# A nanobody against a plant small ubiquitin-related modifier

The target was a small ubiquitin-related modifier (SUMO) from Streptophyta: MSGAAIGEEEKKSANDQSDHINLKVKSQDGNEVFFRIKRSTQLKKLMKAYCDRLSVNFNAIAFLFDDCRLKAEQTPDELEMEDGDEIDAMLHQTGGTTL

The starting binder was a nanobody of 121 residues: QVQLQESGGGLVQPGGSLRLSCAASGRTSDDPRYSWFRQAPGKEREFVATADWVYEIEFYADSVQGRFTVSRDNAKNTVYLQMNSLKPEDTAVYYCAIESSGGGGGRIYYWGQGTQVTVSS

This is the structural model for those sequences.
């Protein structure tokens, strides 16, 4: 029963599903944006896209996953994120503490 | 100059599907981020979806998640919005927009003229 191949080559597109993950970014005001990215993509790209959409400085938003602050160089794979996981986006006022 | 032409709008019954197209001519030299926005009568223009080929990212507003899908045809410089399971609240003029980063980090929006989508029984 198991292992019935639906053609030898038809399953090649399945790598697109296994390579990608859907993540929800939720802001404090209840706004939600849904991202589909590769599991190997650095989260910097998601963070930048989110901030660009909101027209805010990249450093103005703190992104949290499992109550831990995300780092720009981390990937969904490294964090073992699963499809449908949530990232909290919090406006973080850090004025005056640059340099 | 960038010119954007939307097409594929129309009248459809609830639960139906439409596919919108956005063809760009005179595009910038960089890979642009294509976005879809919509505006219902008496409302502010709202974000719908974005396809960002450089980052290989798609992102969607909550109201359309799971029903709308963006895609791109590289050969035609065309972006599509596949709209499934349409609801009356999806009734709006749909706009295609492009942003591209300038050398100094600025972003520029180019807007199409819009295509009307009406979902009514």
């Amino acid at each position: 029963m198991s292992g019935a191949a639906i053609g030898e080559e038809e399953k090649k597109s399945a790598n697109d599903q296994s390579d990608h993950i859907n993540l929800k970014v939720k802001s404090q005001d209840g706004n939600e944006v849904f991202f589909r990215i590769k599991r190997s993509t650095q989260l910097k790209k998601l963070m930048k896209a989110y901030c660009d959409r909101l027209s805010v400085n990249f450093n103005a938003i703190a992104f949290l996953f499992d109550d831990c602050r995300l780092k720009a160089e981390q990937t969904p794979d490294e964090l073992e994120m699963e499809d449908g996981d949530e990232i909290d986006a919090m406006l973080h006022q850090t004025g005056g503490t640059t340099l | 100059q960038v010119q954007l032409q939307e097409s594929g709008g129309g009248l459809v019954q609830p639960g139906g599907s439409l596919r919108l197209s956005c063809a760009a001519s005179g595009r910038t030299s960089d890979d642009p981020r294509y976005s879809w926005f919509r505006q219902a009568p008496g409302k502010e223009r709202e974000f719908v979806a974005t396809a960002d080929w450089v980052y290989e990212i798609e992102f969607y507003a909550d109201s359309v998640q799971g029903r709308f899908t963006v895609s791109r045809d590289n050969a035609k410089n065309t972006v599509y919005l596949q709209m499934n399971s349409l609801k009356p609240e999806d009734t709006a003029v749909y706009y295609c927009a492009i942003e591209s980063s300038g050398g100094g980090g600025g972003r520029i929006y180019y807007w199409g003229q819009g295509t009307q989508v009406t979902v009514s029984s």

The site on the target joined strand residues, including Val33, Phe34, Phe35, Arg36 and Ile37, to a helix bearing Lys45, Ala49, Asp52 and Arg53. The binder's CDR2 loop lay across both, and its Glu58 and Tyr60 formed backbone hydrogen bonds with the target's Arg36 and Phe34, respectively. Residues are numbered sequentially along each chain, without an antibody numbering scheme.

Every structure and every effect described here was computed, and none was measured. Each design was made by mutating the running best, initially the starting binder, and was compared with it.

## CDR2 and CDR3 against the strand and helix

Design 1 changed phenylalanine 59 to valine in CDR2, where the ring had rested against the target's Val33, Phe35, Ala49 and Arg53. The mutation was predicted to favor complex formation, and this design became the running best. Valine retained contact with Phe35 and Arg53, the binder shifted, and its Arg107 gained a hydrogen bond to the backbone of the target's Asp52. The smaller side chain may have let the surfaces settle together more comfortably.

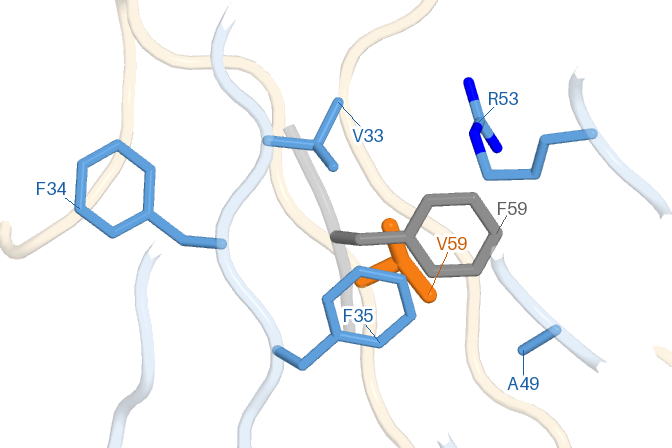
Phenylalanine 59 to valine beside the target's Val33, Phe35, Ala49 and Arg53, with the old side chain gray, the new one orange and target residues blue. In every panel, a dashed line is a polar contact in that particular model; the text goes by what most predictions agree on, which may be fewer bonds.

Design 2 combined valine 59 to phenylalanine with two CDR3 mutations, glycine 104 to proline and arginine 107 to serine. Val59 had touched the target's Phe35 and Arg53, Gly104 had no lasting contact, and Arg107 had bonded to the target's Asp52 backbone. Predicted association was strongly disfavored relative to the running best. No reliable binding arrangement emerged, and the loss could not be assigned to any one mutation.

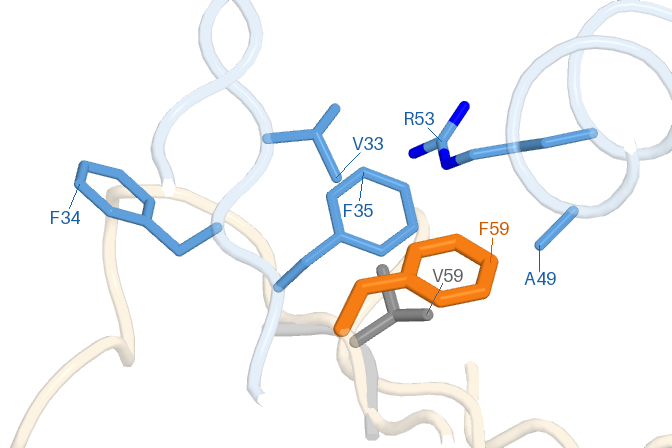
Valine 59 to phenylalanine, shown with the target's Val33, Phe35, Ala49 and Arg53.

Design 3 changed isoleucine 57 to lysine, replacing a CDR2 side chain that lay against the target's Phe35, Ile37 and Lys45. This was predicted to reduce affinity greatly, and the binder could not be placed with confidence. Lysine probably suited the spot poorly because it brought a charge onto a hydrophobic patch, next to another positive charge.

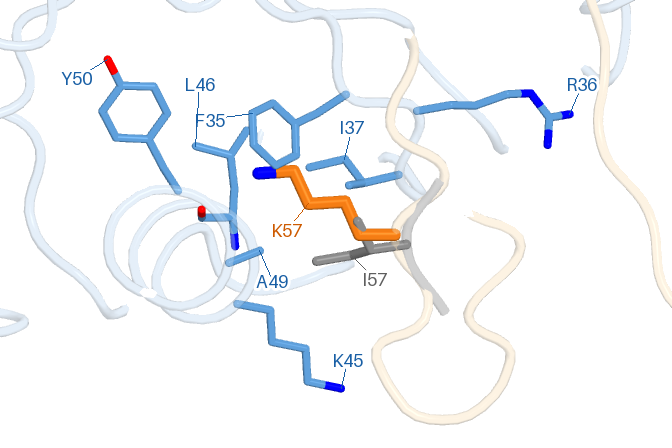
Isoleucine 57 to lysine, with the variant laid onto the earlier design's pose near the target's Phe35, Ile37 and Lys45.

Design 4 changed glutamate 56 to glutamine, removing the charge from a CDR2 residue that had formed a salt bridge with the target's Lys38. The binder was predicted to roughly match the running best, which was retained. Glutamine only grazed the target's Arg36 and Lys45, suggesting that the salt bridge had contributed little.

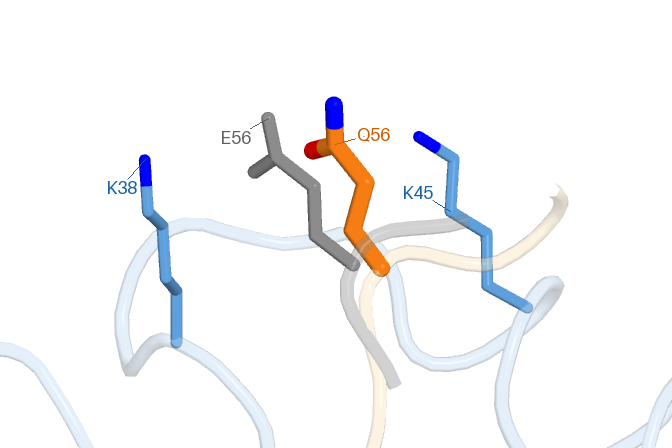
Glutamate 56 to glutamine, shown with the target's Lys38 and Lys45.

Design 5 changed arginine 107 to serine alone, at the CDR3 position bonded to the backbone of the target's Asp52. Computed binding was essentially unchanged, and arginine was kept. Serine made no persistent contact, so the hydrogen bond appeared dispensable and its removal was unlikely to explain design 2 by itself.

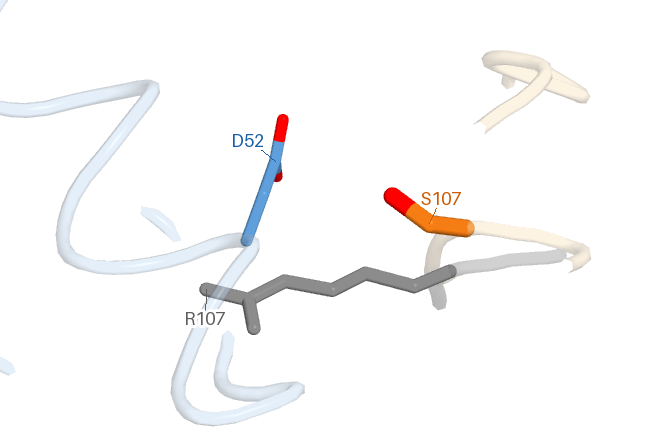
Arginine 107 to serine near the target's Asp52, with the old binder laid onto the new pose.

Design 6 combined isoleucine 57 to valine, valine 59 to phenylalanine and glycine 104 to proline. On the target, Ile57 had touched Phe35, Ile37 and Lys45, Val59 had touched Phe35 and Arg53, and Gly104 had no regular partner. Together the mutations were predicted to disfavor complex formation, and they were not kept. Val57 lacked the Lys45 contact, Phe59 added one with Ala49, and Pro104 stayed clear. Elsewhere, the binder's Tyr55 met the target's Asp52, while its Glu56 and Glu99 formed salt bridges with Lys45 and Arg53, respectively. These gains did not explain the decline.

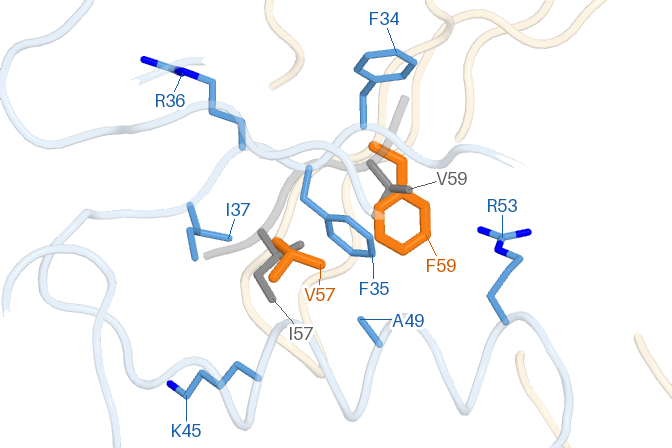
Isoleucine 57 to valine and valine 59 to phenylalanine, shown with the target's Phe35, Ile37, Lys45, Ala49 and Arg53.

## The glycines of CDR3

Design 7 changed glycine 105 to phenylalanine, at a position without lasting target contact. Predicted association was on par with the running best, and glycine remained. The ring found no partner on the target, so it presumably had little to contribute.

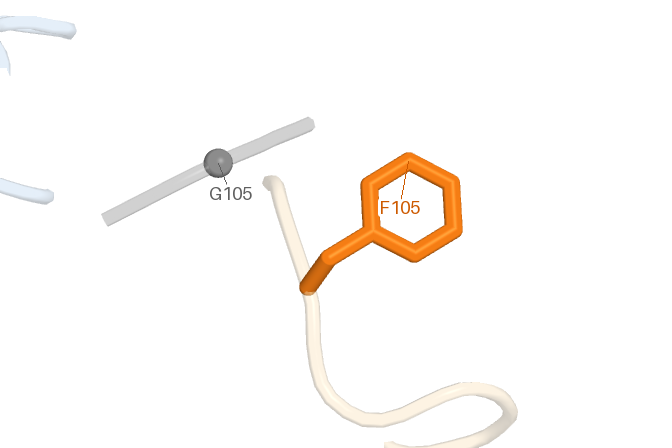
Glycine 105 to phenylalanine, with the old binder laid onto the new pose and no target residue close enough to draw.

Design 8 changed glycine 104 to histidine, at another position that had not engaged the target. The mutation was computed to be about neutral for affinity and was not adopted. Histidine also stayed clear, and the binder's Val59 lost its contact with the target's Arg53 at no evident cost.

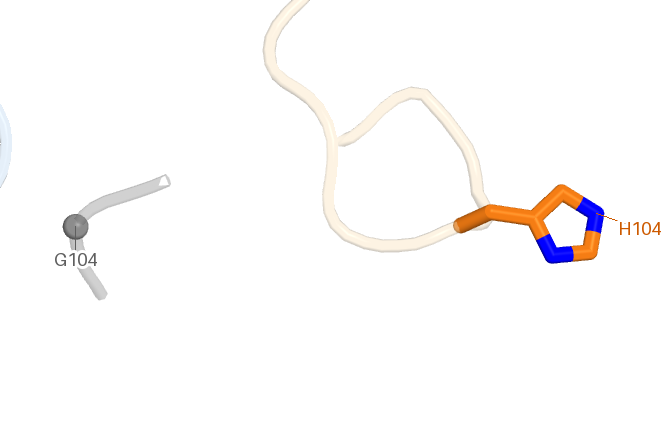
Glycine 104 to histidine, with the old binder laid onto the new pose and no target residue within drawing range.

Design 9 changed glycine 102 to serine, again where there had been no persistent contact. This binder was expected to perform much like the running best and did not replace it. Serine formed no stable contact either, suggesting that this glycine-rich stretch lay outside the working interface.

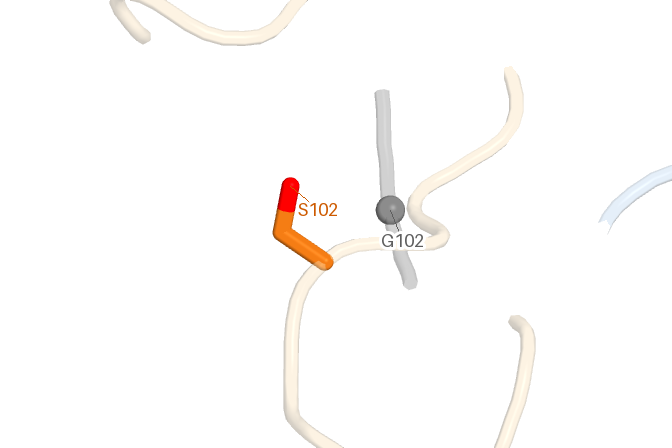
Glycine 102 to serine, with no target residue near enough to be shown.

## CDR2 over the hydrophobic patch and its borders

Design 10 changed isoleucine 57 to valine alone, trimming one carbon from the side chain that touched the target's Phe35, Ile37 and Lys45. Predicted binding improved greatly, and this design became the running best. Valine kept Phe35 and Ile37 but released Lys45, which formed a salt bridge with the binder's Glu56. The binder's Arg107 also came to rest against the target's Asp52. Valine probably fitted the patch with less crowding. Its benefit here suggested that the decline in design 6 involved Phe59, Pro104 or both.

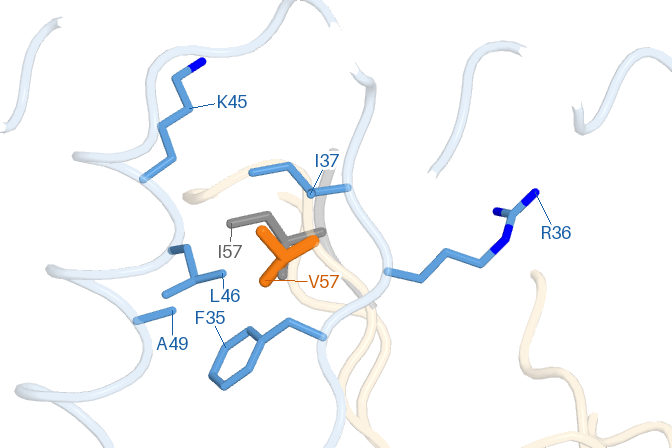
Isoleucine 57 to valine, shown with the target's Phe35, Ile37, Lys45 and Ala49.

Design 11 changed threonine 50 to leucine in CDR2, where threonine had only brushed the target's Arg53. The mutation was predicted to disfavor complex formation strongly and was discarded. Leucine made no lasting contact, the binder's Tyr55 left the target's Lys45, and its Arg107 lost both interactions with the target's Asp52. The larger, nonpolar side chain may have disturbed how the loops sat against the helix.

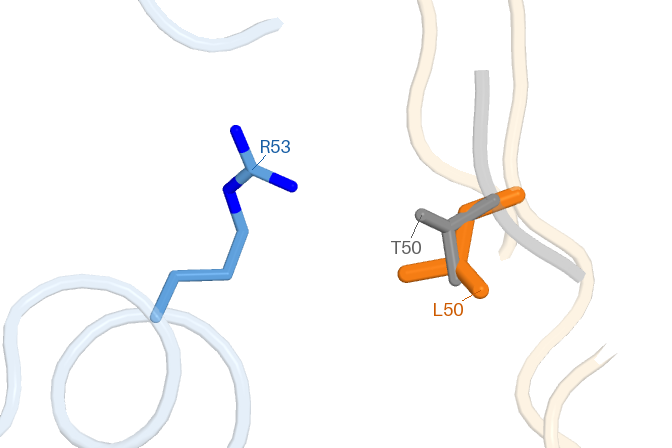
Threonine 50 to leucine, shown with the target's Arg53.

Design 12 changed valine 57 to glycine, removing the side chain that lay on the target's Phe35 and Ile37. Predicted association was heavily disfavored, and no dependable arrangement of the complex was found. Glycine probably left the patch uncovered and loosened the loop. The position thus seemed to need a hydrophobic side chain of just the size that valine supplied.

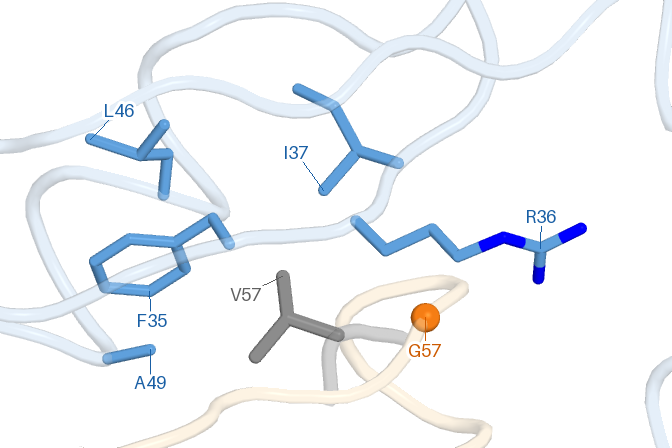
Valine 57 to glycine, shown with the target's Phe35, Ile37 and Ala49.

Design 13 changed glutamate 58 to tryptophan. Glutamate had engaged the target's Arg36 through a backbone hydrogen bond, side-chain packing and a salt bridge. The mutation was computed to cause a large loss of affinity. Tryptophan preserved the hydrogen bond and packing but could not form the salt bridge, and the binder's Glu56 also lost its bridge to the target's Lys45. An aromatic ring apparently could not substitute for the negative charge.

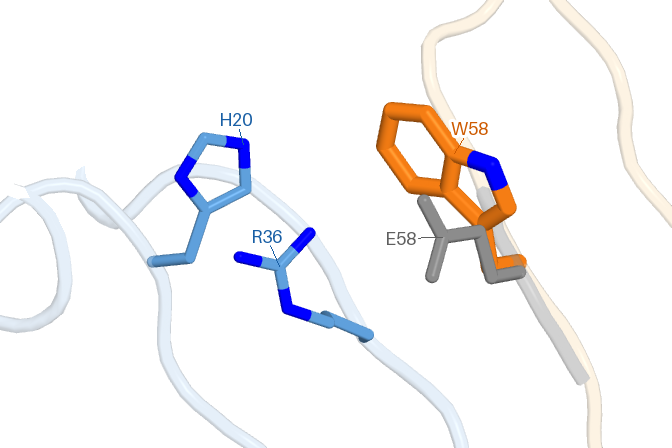
Glutamate 58 to tryptophan, shown with the target's His20 and Arg36.

Design 14 combined tryptophan 53 to tyrosine and glutamate 56 to aspartate in CDR2 with serine 101 to glutamate in CDR3. Only Glu56 had consistently touched the target, packing against Lys45 and forming a salt bridge with it. This binder was predicted to outbind the running best, and all three mutations were carried forward. Asp56 merely grazed Lys45, Tyr53 and Glu101 made no stable contacts, and the binder's Tyr55 gained a hydrogen bond to the target's Asp52. That bond may have helped, but no single mutation could be credited.

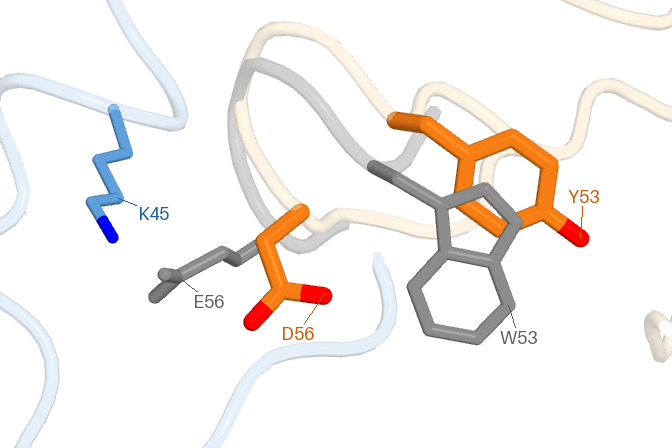
Glutamate 56 to aspartate and tryptophan 53 to tyrosine, shown with the target's Lys45.

Design 15 changed glutamate 58 to lysine, reversing the charge of the residue paired with the target's Arg36. Predicted binding weakened, and glutamate was retained. The backbone hydrogen bond survived, but the packing and salt bridge did not. As with tryptophan, losing the charge pair was the likely cause, and lysine may also have been repelled by the arginine.

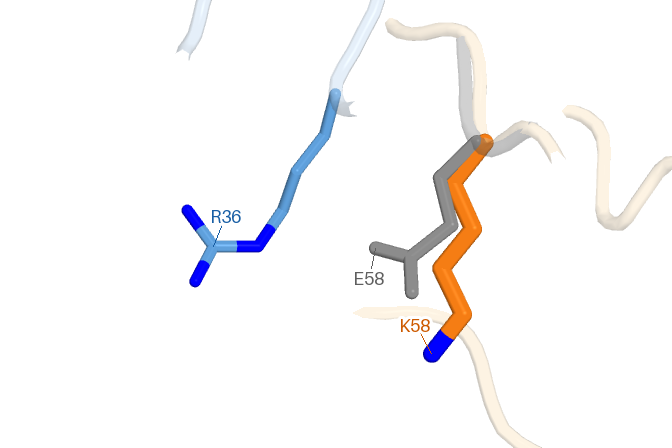
Glutamate 58 to lysine, shown with the target's Arg36.

## The loops near the target helix

Design 16 combined threonine 28 to isoleucine in CDR1, valine 54 to lysine in CDR2 and glycine 104 to proline in CDR3. None of the old residues had lasting target contacts. The combination was predicted to leave complex formation largely unaffected and was not kept. Lys54 formed a salt bridge with the target's Asp52, while Ile28 and Pro104 stayed clear. An exposed salt bridge may have added little, although opposing effects among the mutations could not be excluded.

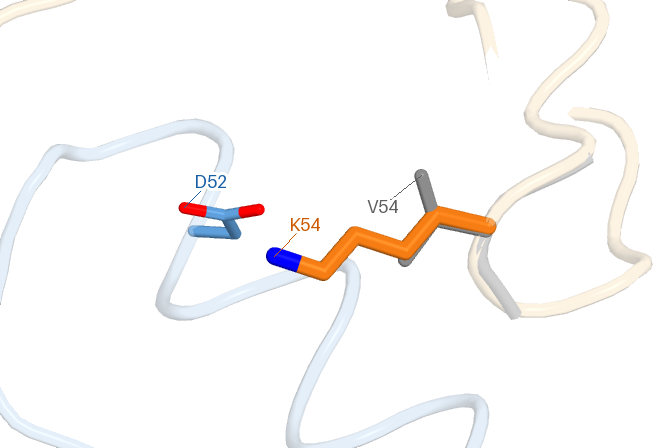
Valine 54 to lysine, shown with the target's Asp52.

Design 17 changed the binder's own aspartate 52 to valine, at a CDR2 position that only lightly touched the target's Ala49. Predicted association was strongly disfavored relative to the running best. Valine touched Ala49 just as lightly, but the binder's Tyr55 stopped packing against the target's Asp52, and its Val59 left Val33 and Arg53. A salt bridge between the binder's Glu99 and the target's Arg53 did not compensate. Aspartate may have helped to hold CDR2 in shape.

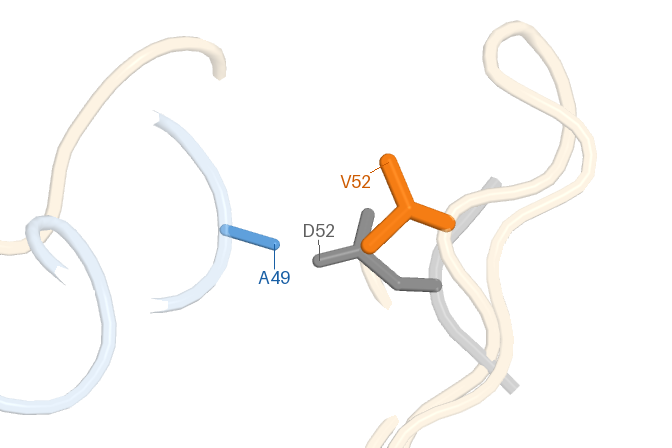
The binder's aspartate 52 to valine, shown with the target's Ala49.

## The complex as a whole

Design 14 was the best overall, with far better predicted binding than the starting nanobody and a confidently modelled interface. It carried Tyr53, Asp56, Val57, Val59 and Glu101 as its mutations.

Its sequence was: QVQLQESGGGLVQPGGSLRLSCAASGRTSDDPRYSWFRQAPGKEREFVATADYVYDVEVYADSVQGRFTVSRDNAKNTVYLQMNSLKPEDTAVYYCAIESEGGGGGRIYYWGQGTQVTVSS

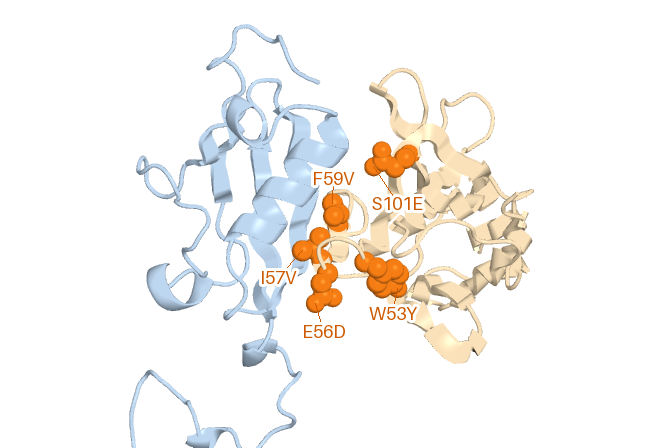
The whole final complex, with the target pale blue, the binder pale orange and side chains that differ from the start as orange spheres.

The predictions favored a binder that covered the target's hydrophobic patch with compact, branched side chains: Val57 on Phe35 and Ile37, and Val59 on Val33, Phe35 and Arg53. They also favored an acidic side chain at binder position 58, facing the target's Arg36. The backbone bonds from the binder's Glu58 and Tyr60 to the target strand were present in both the starting and final designs.

Along the target helix, the favored binder laid Tyr55 across Lys45, Lys48, Ala49 and Asp52, paired Arg33 with Asp52, and rested Phe47 against Arg53, although these three binder positions were never varied. The binder's Arg107 and the charge at its position 56 appeared dispensable where tested, and single mutations of the CDR3 glycines offered no gain.

The predictions argued against lysine or glycine at binder position 57, tryptophan or lysine at 58, and phenylalanine at 59. They also favored keeping the binder's small, polar Thr50 and Asp52, which hardly touched the target but whose hydrophobic replacements caused large computed losses in binding.